Student: The target is the plasmid stabilization system protein ParE from Prolixibacter: MTQRKVILTPKAENEFSQLRKFLSGEWSPRVGTNLERKIDWLLEELVQNPESFPTTTSGDYHVARPGRTTSVFFTFDDREICIQSIVDTRLNPKVNNS

The starting binder is a nanobody: QVQLQESGGGLVQAGGSLRLSCAASGTSRFLFGMGWYRQAPGKEREFVATIRYSGRTNYADSVKGRFTISRDNAKNTVYLQMNSLKPEDTAVYYCAVSKSFRVGNLDYFDYWGQGTQVTVSS

Where do they meet?

Tutor: The site spans the target's strand from Lys5 to Leu8 and helical residues from Glu13 to Arg20 and Glu36 to Val47. It mixes hydrophobic side chains, such as Leu8, Phe16 and Leu43, with acids, such as Asp40 and Glu44. All structures and binding effects here are computed, and none is measured.

Numbering is sequential along each chain, with no antibody scheme. Mutated residues are the binder's, and those they touch are the target's. Each variant is built on the running best and compared with it.

Student: What happens with Phe32 to Pro, Tyr53 to Arg, Ser54 to Asp and Phe101 to Thr?

Tutor: Phe32 in CDR1 and Phe101 in CDR3 both rest on Val6 and Leu43. In CDR2, Tyr53 lies against Phe16, Arg20 and Glu36, and Ser54 hydrogen-bonds to Asp40. Computed binding goes down sharply, with no reliable pose. Lost aromatic packing may contribute, but no single mutation can be blamed.

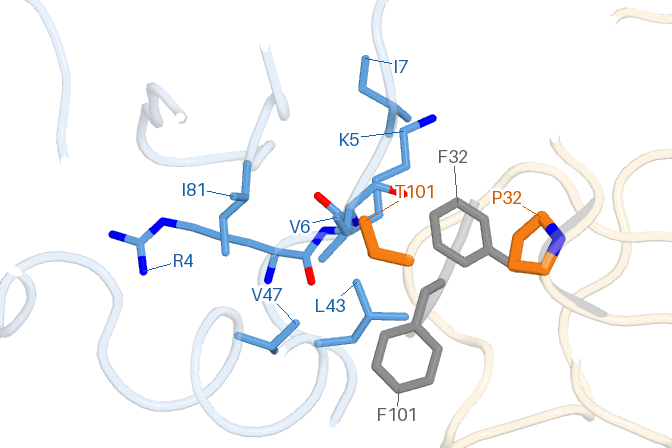
Phe101 to Thr and Phe32 to Pro superimposed near Val6, Leu43 and Val47, with old side chains gray, new ones orange and target residues blue. Here and below, any dashes link polar atoms that lie close in one sampled model; a bond that most other predictions lack is treated as absent in the text.

Student: What about Phe30 to Pro alone?

Tutor: Phe30, in CDR1, covers Leu8, Glu13 and Phe16. The mutation is predicted to be harmful, and the pose becomes uncertain. Proline probably cannot fill the space the phenyl ring occupies.

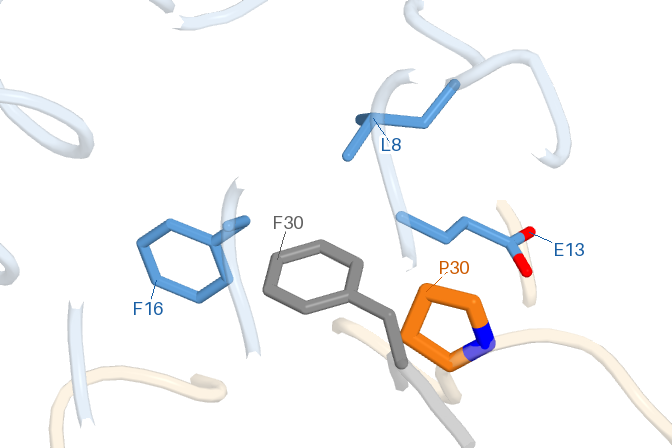
Phe30 to Pro beside the target's Leu8, Glu13 and Phe16.

Student: And Phe30 to Thr, Phe32 to Leu, Arg52 to Trp and Lys99 to Ser?

Tutor: Both phenylalanines touch Leu8, Arg52 in CDR2 forms salt bridges with Asp40 and Glu44, and Lys99 in CDR3 grazes Val6, Ile7 and Glu13. Computed binding goes far down, without a dependable pose. Packing and charge pairing may both suffer.

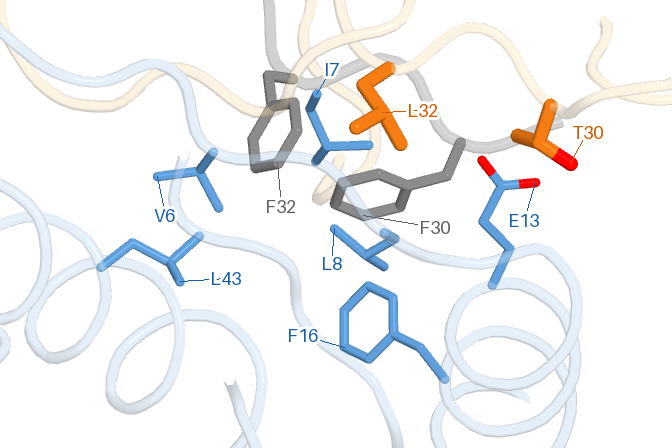
Phe32 to Leu and Phe30 to Thr near Val6, Leu8, Phe16 and Leu43.

Student: How about Phe30 to Tyr, Phe32 to Trp, Arg52 to Pro and Phe101 to Trp?

Tutor: The three rings cover hydrophobic surface from Leu8 to Val47, while Arg52 pairs with the acids. The set is predicted to be harmful, and its placement is unclear. Larger rings may crowd the site, though losing the arginine could also explain it.

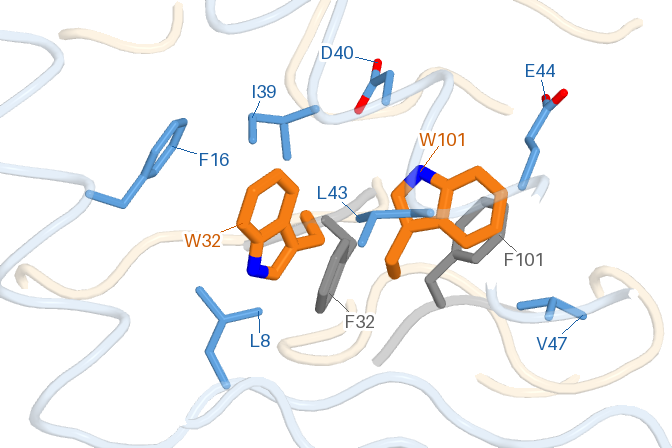
Phe101 to Trp and Phe32 to Trp near Leu8, Leu43 and Val47.

Student: What does Arg52 to Lys do?

Tutor: Arg52 reaches both Asp40 and Glu44. Computed binding goes down, leaving no trustworthy pose. Lysine keeps the charge, so arginine's longer reach and broad guanidinium group probably matter in this design.

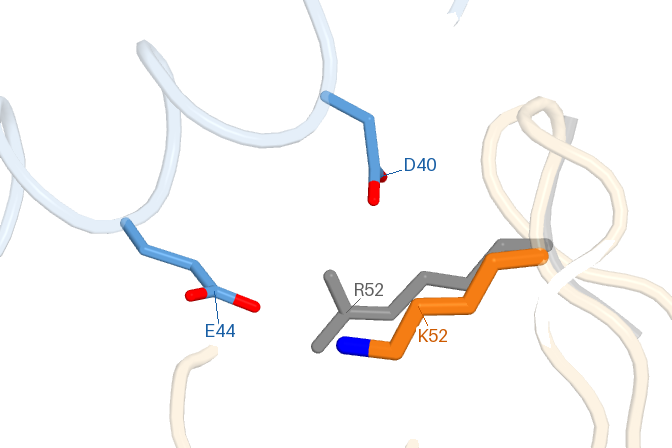
Arg52 to Lys beside Asp40 and Glu44.

Student: Suppose we combine Arg29 to Tyr, Phe30 to Trp, Tyr53 to Met and Ser54 to Asp?

Tutor: Arg29 in CDR1 brushes Glu13, Phe30 and Tyr53 share Phe16, and Ser54 bonds to Asp40. This is predicted to be harmful. With the pose unresolved, the contacts cannot say which mutation is responsible.

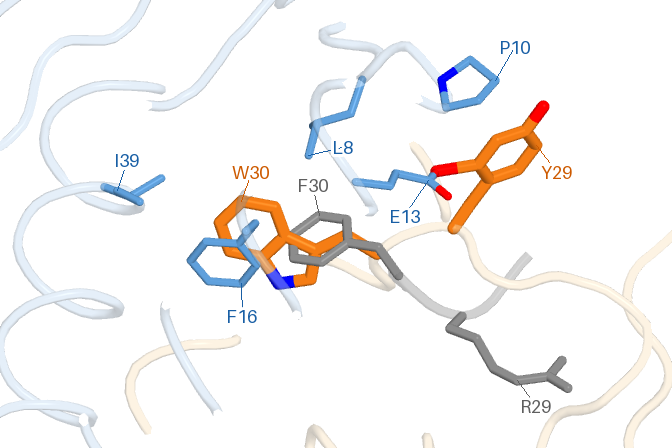
Phe30 to Trp and Arg29 to Tyr near Leu8, Glu13 and Phe16.

Student: What about Tyr53 to Phe?

Tutor: Tyr53 lies against Phe16, Arg20 and Glu36, and hydrogen-bonds to Arg20. Computed binding goes up greatly, making this the running best. Phe53 leaves Arg20, keeps Phe16 and Glu36, and adds Ile39, Asp40 and Leu43. The binder's framework residue Asn73 now meets Arg20. Without a polar hydroxyl to satisfy, the ring can probably settle further into the hydrophobic patch, which seems worth more than the hydrogen bond.

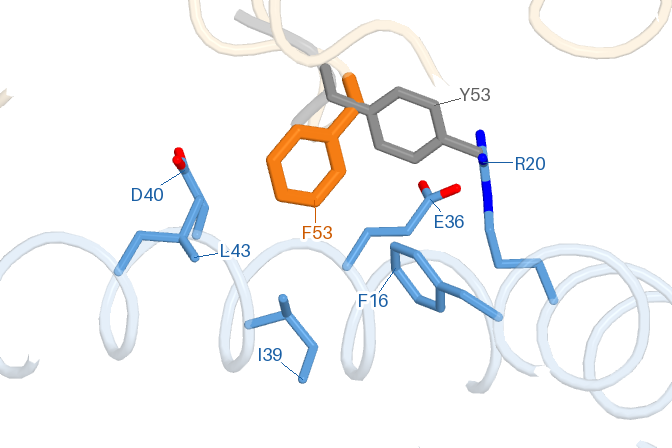
Tyr53 to Phe among Phe16, Arg20, Glu36, Ile39 and Leu43.

Student: And Ser54 to Asp by itself?

Tutor: Ser54 sits against Glu36, Arg37 and Asp40, hydrogen-bonding to the last. The mutation is predicted to be very harmful, and no credible pose emerges. It likely replaces a hydrogen-bond donor with a negative charge that the neighbouring acids repel.

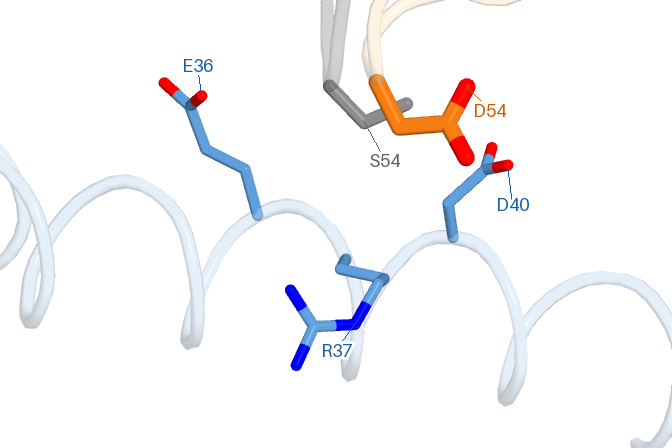
Ser54 to Asp beside Glu36, Arg37 and Asp40.

Student: How do Arg52 to Lys, Phe53 to Arg, Arg56 to Tyr and Ser100 to Ala fare?

Tutor: Arg52 pairs with Asp40 and Glu44, and Arg56, also in CDR2, with Glu44. Phe53 fills its hydrophobic patch, and Ser100 in CDR3 touches Lys5. Computed binding goes down. Lys52 retains only Glu44, Tyr56 makes no lasting contact, and Ala100 stays on Lys5. Arg53 forms a salt bridge with Glu36 but gives up Phe16, Ile39 and Leu43. The new charge pair apparently cannot offset the combined losses.

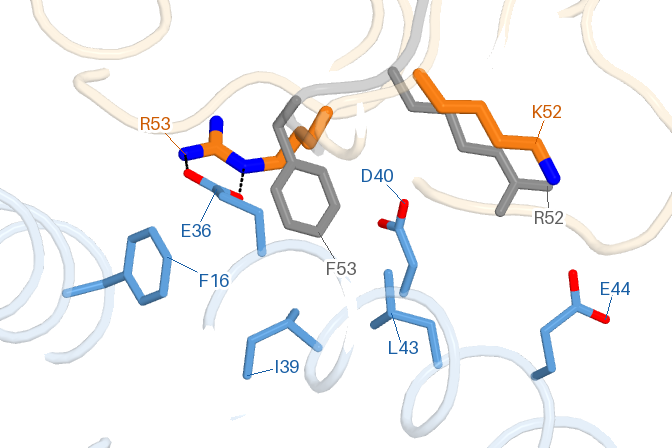
Phe53 to Arg and Arg52 to Lys near Phe16, Glu36, Asp40 and Glu44.

Student: What of Arg29 to Ser, Phe32 to Asn, Phe53 to Leu and Ser100 to Gly?

Tutor: Arg29 skims Glu13, Ser100 touches Lys5, and the two rings share Leu43. Computed binding goes down steeply, and the pose is doubtful. Shrinking both rings may leave hydrophobic surface poorly covered.

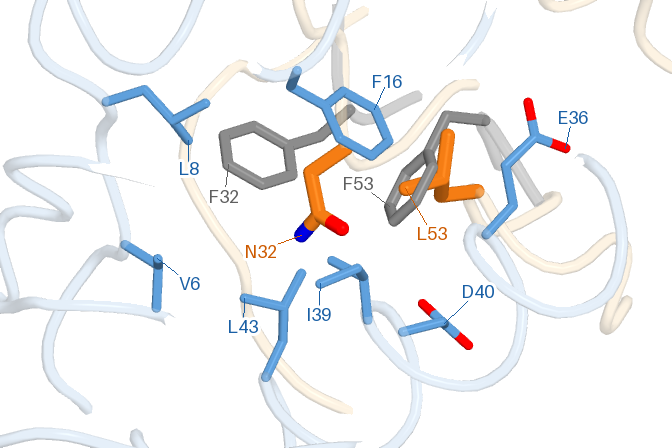
Phe53 to Leu and Phe32 to Asn near Leu8, Phe16 and Leu43.

Student: And Arg52 to Ser, Phe53 to Ile, Ser54 to Pro and Arg56 to Pro?

Tutor: These are CDR2's contacts with the helix carrying Asp40, Leu43 and Glu44. The combination is predicted to be severely harmful, with no convincing pose. The charges, ring and hydroxyl all disappear, and the prolines may distort the loop.

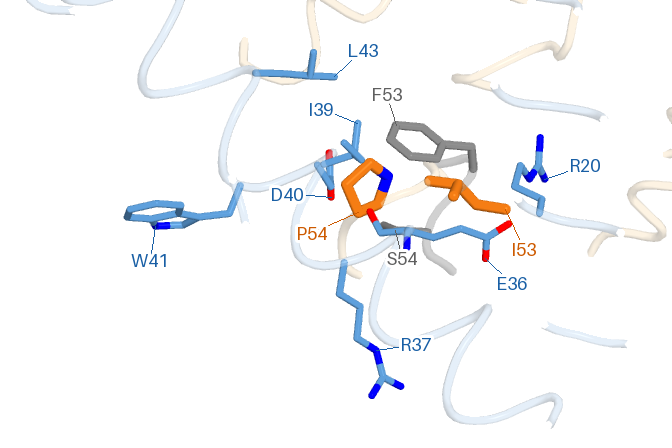
Phe53 to Ile and Ser54 to Pro superimposed near Glu36, Asp40 and Leu43.

Student: What does Ser100 to Ala do alone?

Tutor: Ser100 rests against Lys5. The mutation is predicted to be harmless, with binding about level, and the running best stands. Alanine keeps that contact, so the hydroxyl seems dispensable.

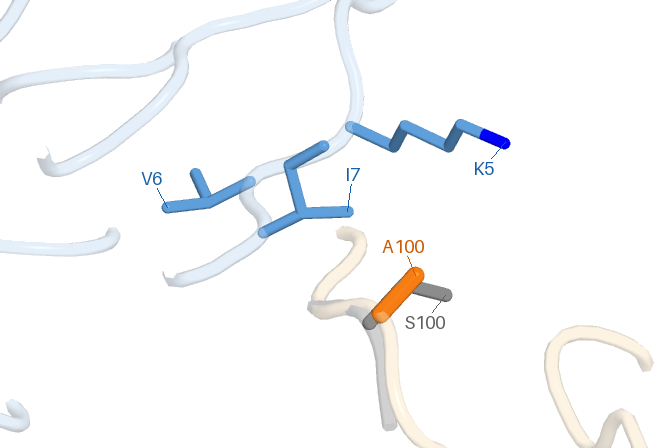
Ser100 to Ala beside Lys5, Val6 and Ile7.

Student: How about Arg102 to Tyr?

Tutor: Arg102, in CDR3, touches Lys5, placing like charges close together. Computed binding goes down. Tyrosine still touches Lys5, but the binder's Phe101 loses Glu44 and its Asn73 leaves Arg20. New hydrogen bonds link the binder's Arg29 to Asn14 and its Asn73 to Glu36. These shifts may outweigh any relief of repulsion, though the contacts give no clear cause.

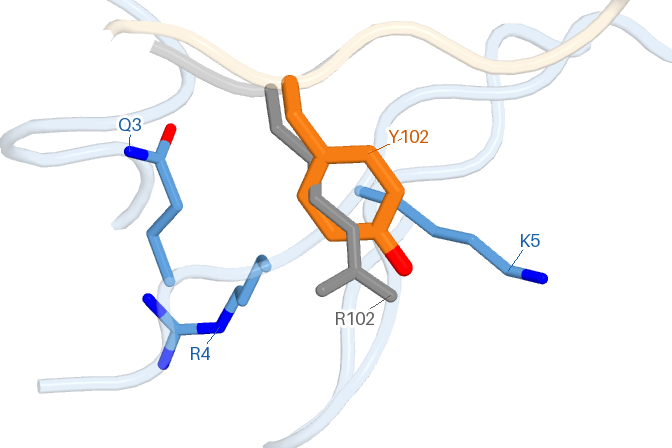
Arg102 to Tyr near Gln3, Arg4 and Lys5.

Student: And Phe109 to Met?

Tutor: Phe109, in CDR3, has no persistent target contact. Computed binding is essentially unchanged, and the mutation is not kept. Methionine also stays clear of the target, which probably explains the tolerance.

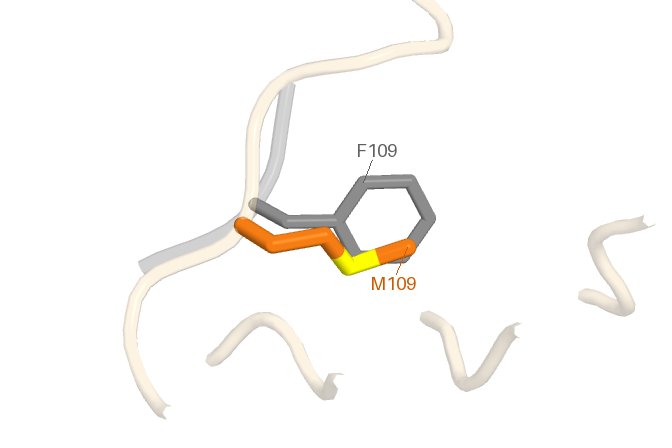
Phe109 to Met, with no target residue near enough to draw.

Student: What about Phe32 to Leu alone?

Tutor: Phe32 lies on Val6, Ile7, Leu8 and Leu43. The swap is predicted to be harmful. Leucine only grazes Val6, Leu8 and Leu43, and the binder's Val103 loses a backbone hydrogen bond to Gln3. Hydrophobicity seems insufficient here without the ring's size and shape.

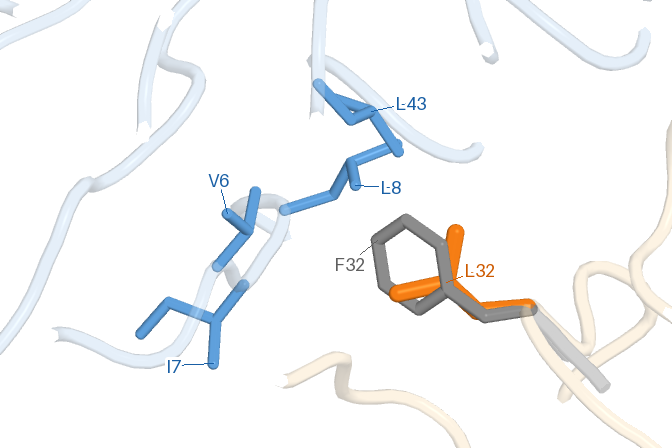
Phe32 to Leu beside Val6, Ile7, Leu8 and Leu43.

Student: What happens with Gly33 to Asp, Ser100 to Ala, Tyr108 to Asp and Phe109 to Met?

Tutor: Ser100 touches Lys5, while Gly33 in CDR1 and the other two in CDR3 make no sustained contact. The set is predicted to be helpful and becomes the running best. Ala100 stays on Lys5, and the rest remain off the target. In the binder, Phe30 gains Arg20, Phe32 loses Val6, and Arg52 loses its salt bridges.

These contacts do not explain the gain. Ala100 and Met109 are each neutral alone, so the aspartates or the combination may act indirectly, perhaps through loop shape.

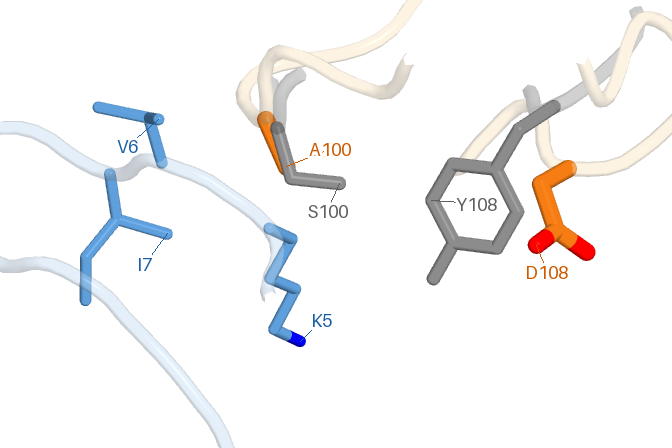
Ser100 to Ala and Tyr108 to Asp, shown with Lys5, Val6 and Ile7.

Student: And Ser28 to Thr, Phe30 to Pro, Leu31 to Ile and Lys99 to Val?

Tutor: In CDR1, Ser28 brushes Glu13, Phe30 spans Leu8, Glu13, Phe16 and Arg20, and Leu31 has no stable contact. Lys99 now forms a salt bridge with Glu13. Computed binding goes down heavily. Pro30 loses Leu8 and Arg20, and Val99 loses Glu13. Thr28 gains a backbone hydrogen bond to Ser17 and the binder's Arg29 pairs with Glu13, but these apparently cannot compensate.

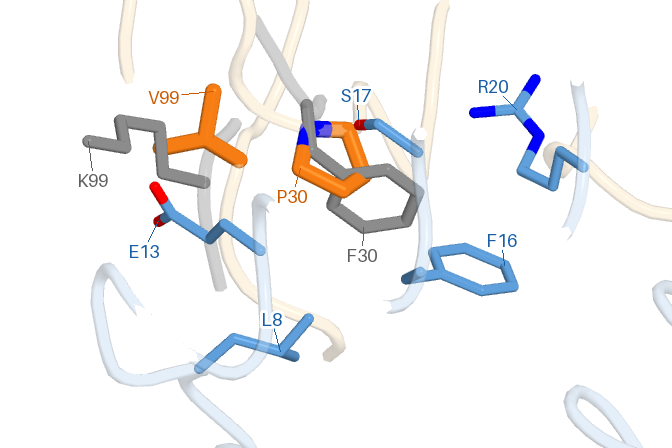
Phe30 to Pro and Lys99 to Val near Leu8, Glu13, Phe16 and Arg20.

Student: How about Arg29 to Leu, Phe30 to Lys, Ser54 to Phe and Phe101 to Asp?

Tutor: Arg29 skims Glu13 and Ser17, Ser54 bonds to Asp40, and both rings cover hydrophobic residues, with Phe101 also hydrogen-bonding backbone to backbone with Val6. This is predicted to be strongly harmful, and the pose is unreliable. Charges probably suit those surfaces poorly, and Phe54 may be too bulky.

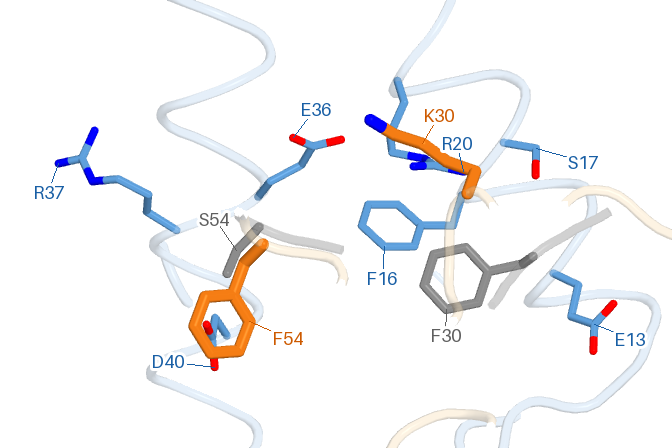
Phe30 to Lys and Ser54 to Phe superimposed near Phe16, Glu36 and Asp40.

Student: What of Phe53 to Tyr, Ser54 to Asn, Arg56 to Asn and Val103 to His?

Tutor: Phe53 occupies its patch, Ser54 bonds to Asp40, Arg56 pairs with Asp40 and Glu44, and Val103 in CDR3 touches Glu44 and Val47. Computed binding goes far down, and the binder docks differently. Tyr53 hydrogen-bonds to Leu8's backbone, Asn54 grazes Lys5 and Ile7, and Asn56 and His103 make no firm contact. Losing the hold on the acidic helix plausibly lets the binder move.

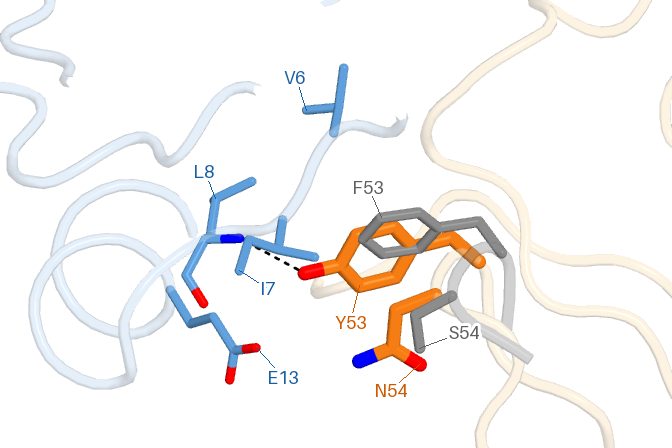
Phe53 to Tyr and Ser54 to Asn superimposed near Val6, Ile7, Leu8 and Glu13.

Student: Which design is best overall?

Tutor: The one carrying Tyr53 to Phe, Gly33 to Asp, Ser100 to Ala, Tyr108 to Asp and Phe109 to Met. Its computed binding is far above the start's, and its interface is confidently predicted: QVQLQESGGGLVQAGGSLRLSCAASGTSRFLFDMGWYRQAPGKEREFVATIRFSGRTNYADSVKGRFTISRDNAKNTVYLQMNSLKPEDTAVYYCAVSKAFRVGNLDDMDYWGQGTQVTVSS

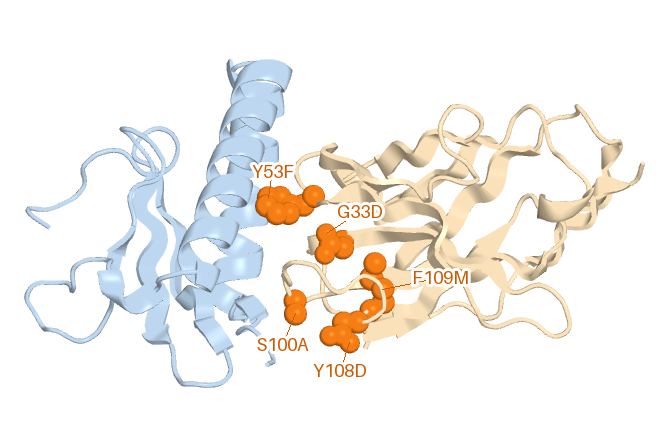
The final complex, with the target pale blue, the binder pale orange and side chains that differ from the start as orange spheres.

Student: What does this target want from a binder?

Tutor: The predictions favor phenylalanines on its hydrophobic surface: binder position 30 on Leu8 and Phe16, 32 on Leu8 and Leu43, and 53 on Phe16, Ile39 and Leu43. Phe101 covers Val6, Leu43 and Val47 and bonds to the strand's backbone, though it is never mutated alone.

Around that core, they favor a small hydrogen-bond donor at 54 for Asp40, with Arg56 facing Asp40 and Glu44, Lys99 facing Glu13 and Val103 on Val47. Position 100 accepts serine or alanine. Arginine beats lysine at 52, although its salt bridges are absent from the final model, and beats tyrosine at 102.

They disfavor shrinking the rings at 30 or 32, restoring the hydroxyl at 53, and placing a negative charge at 54 among the target's acids.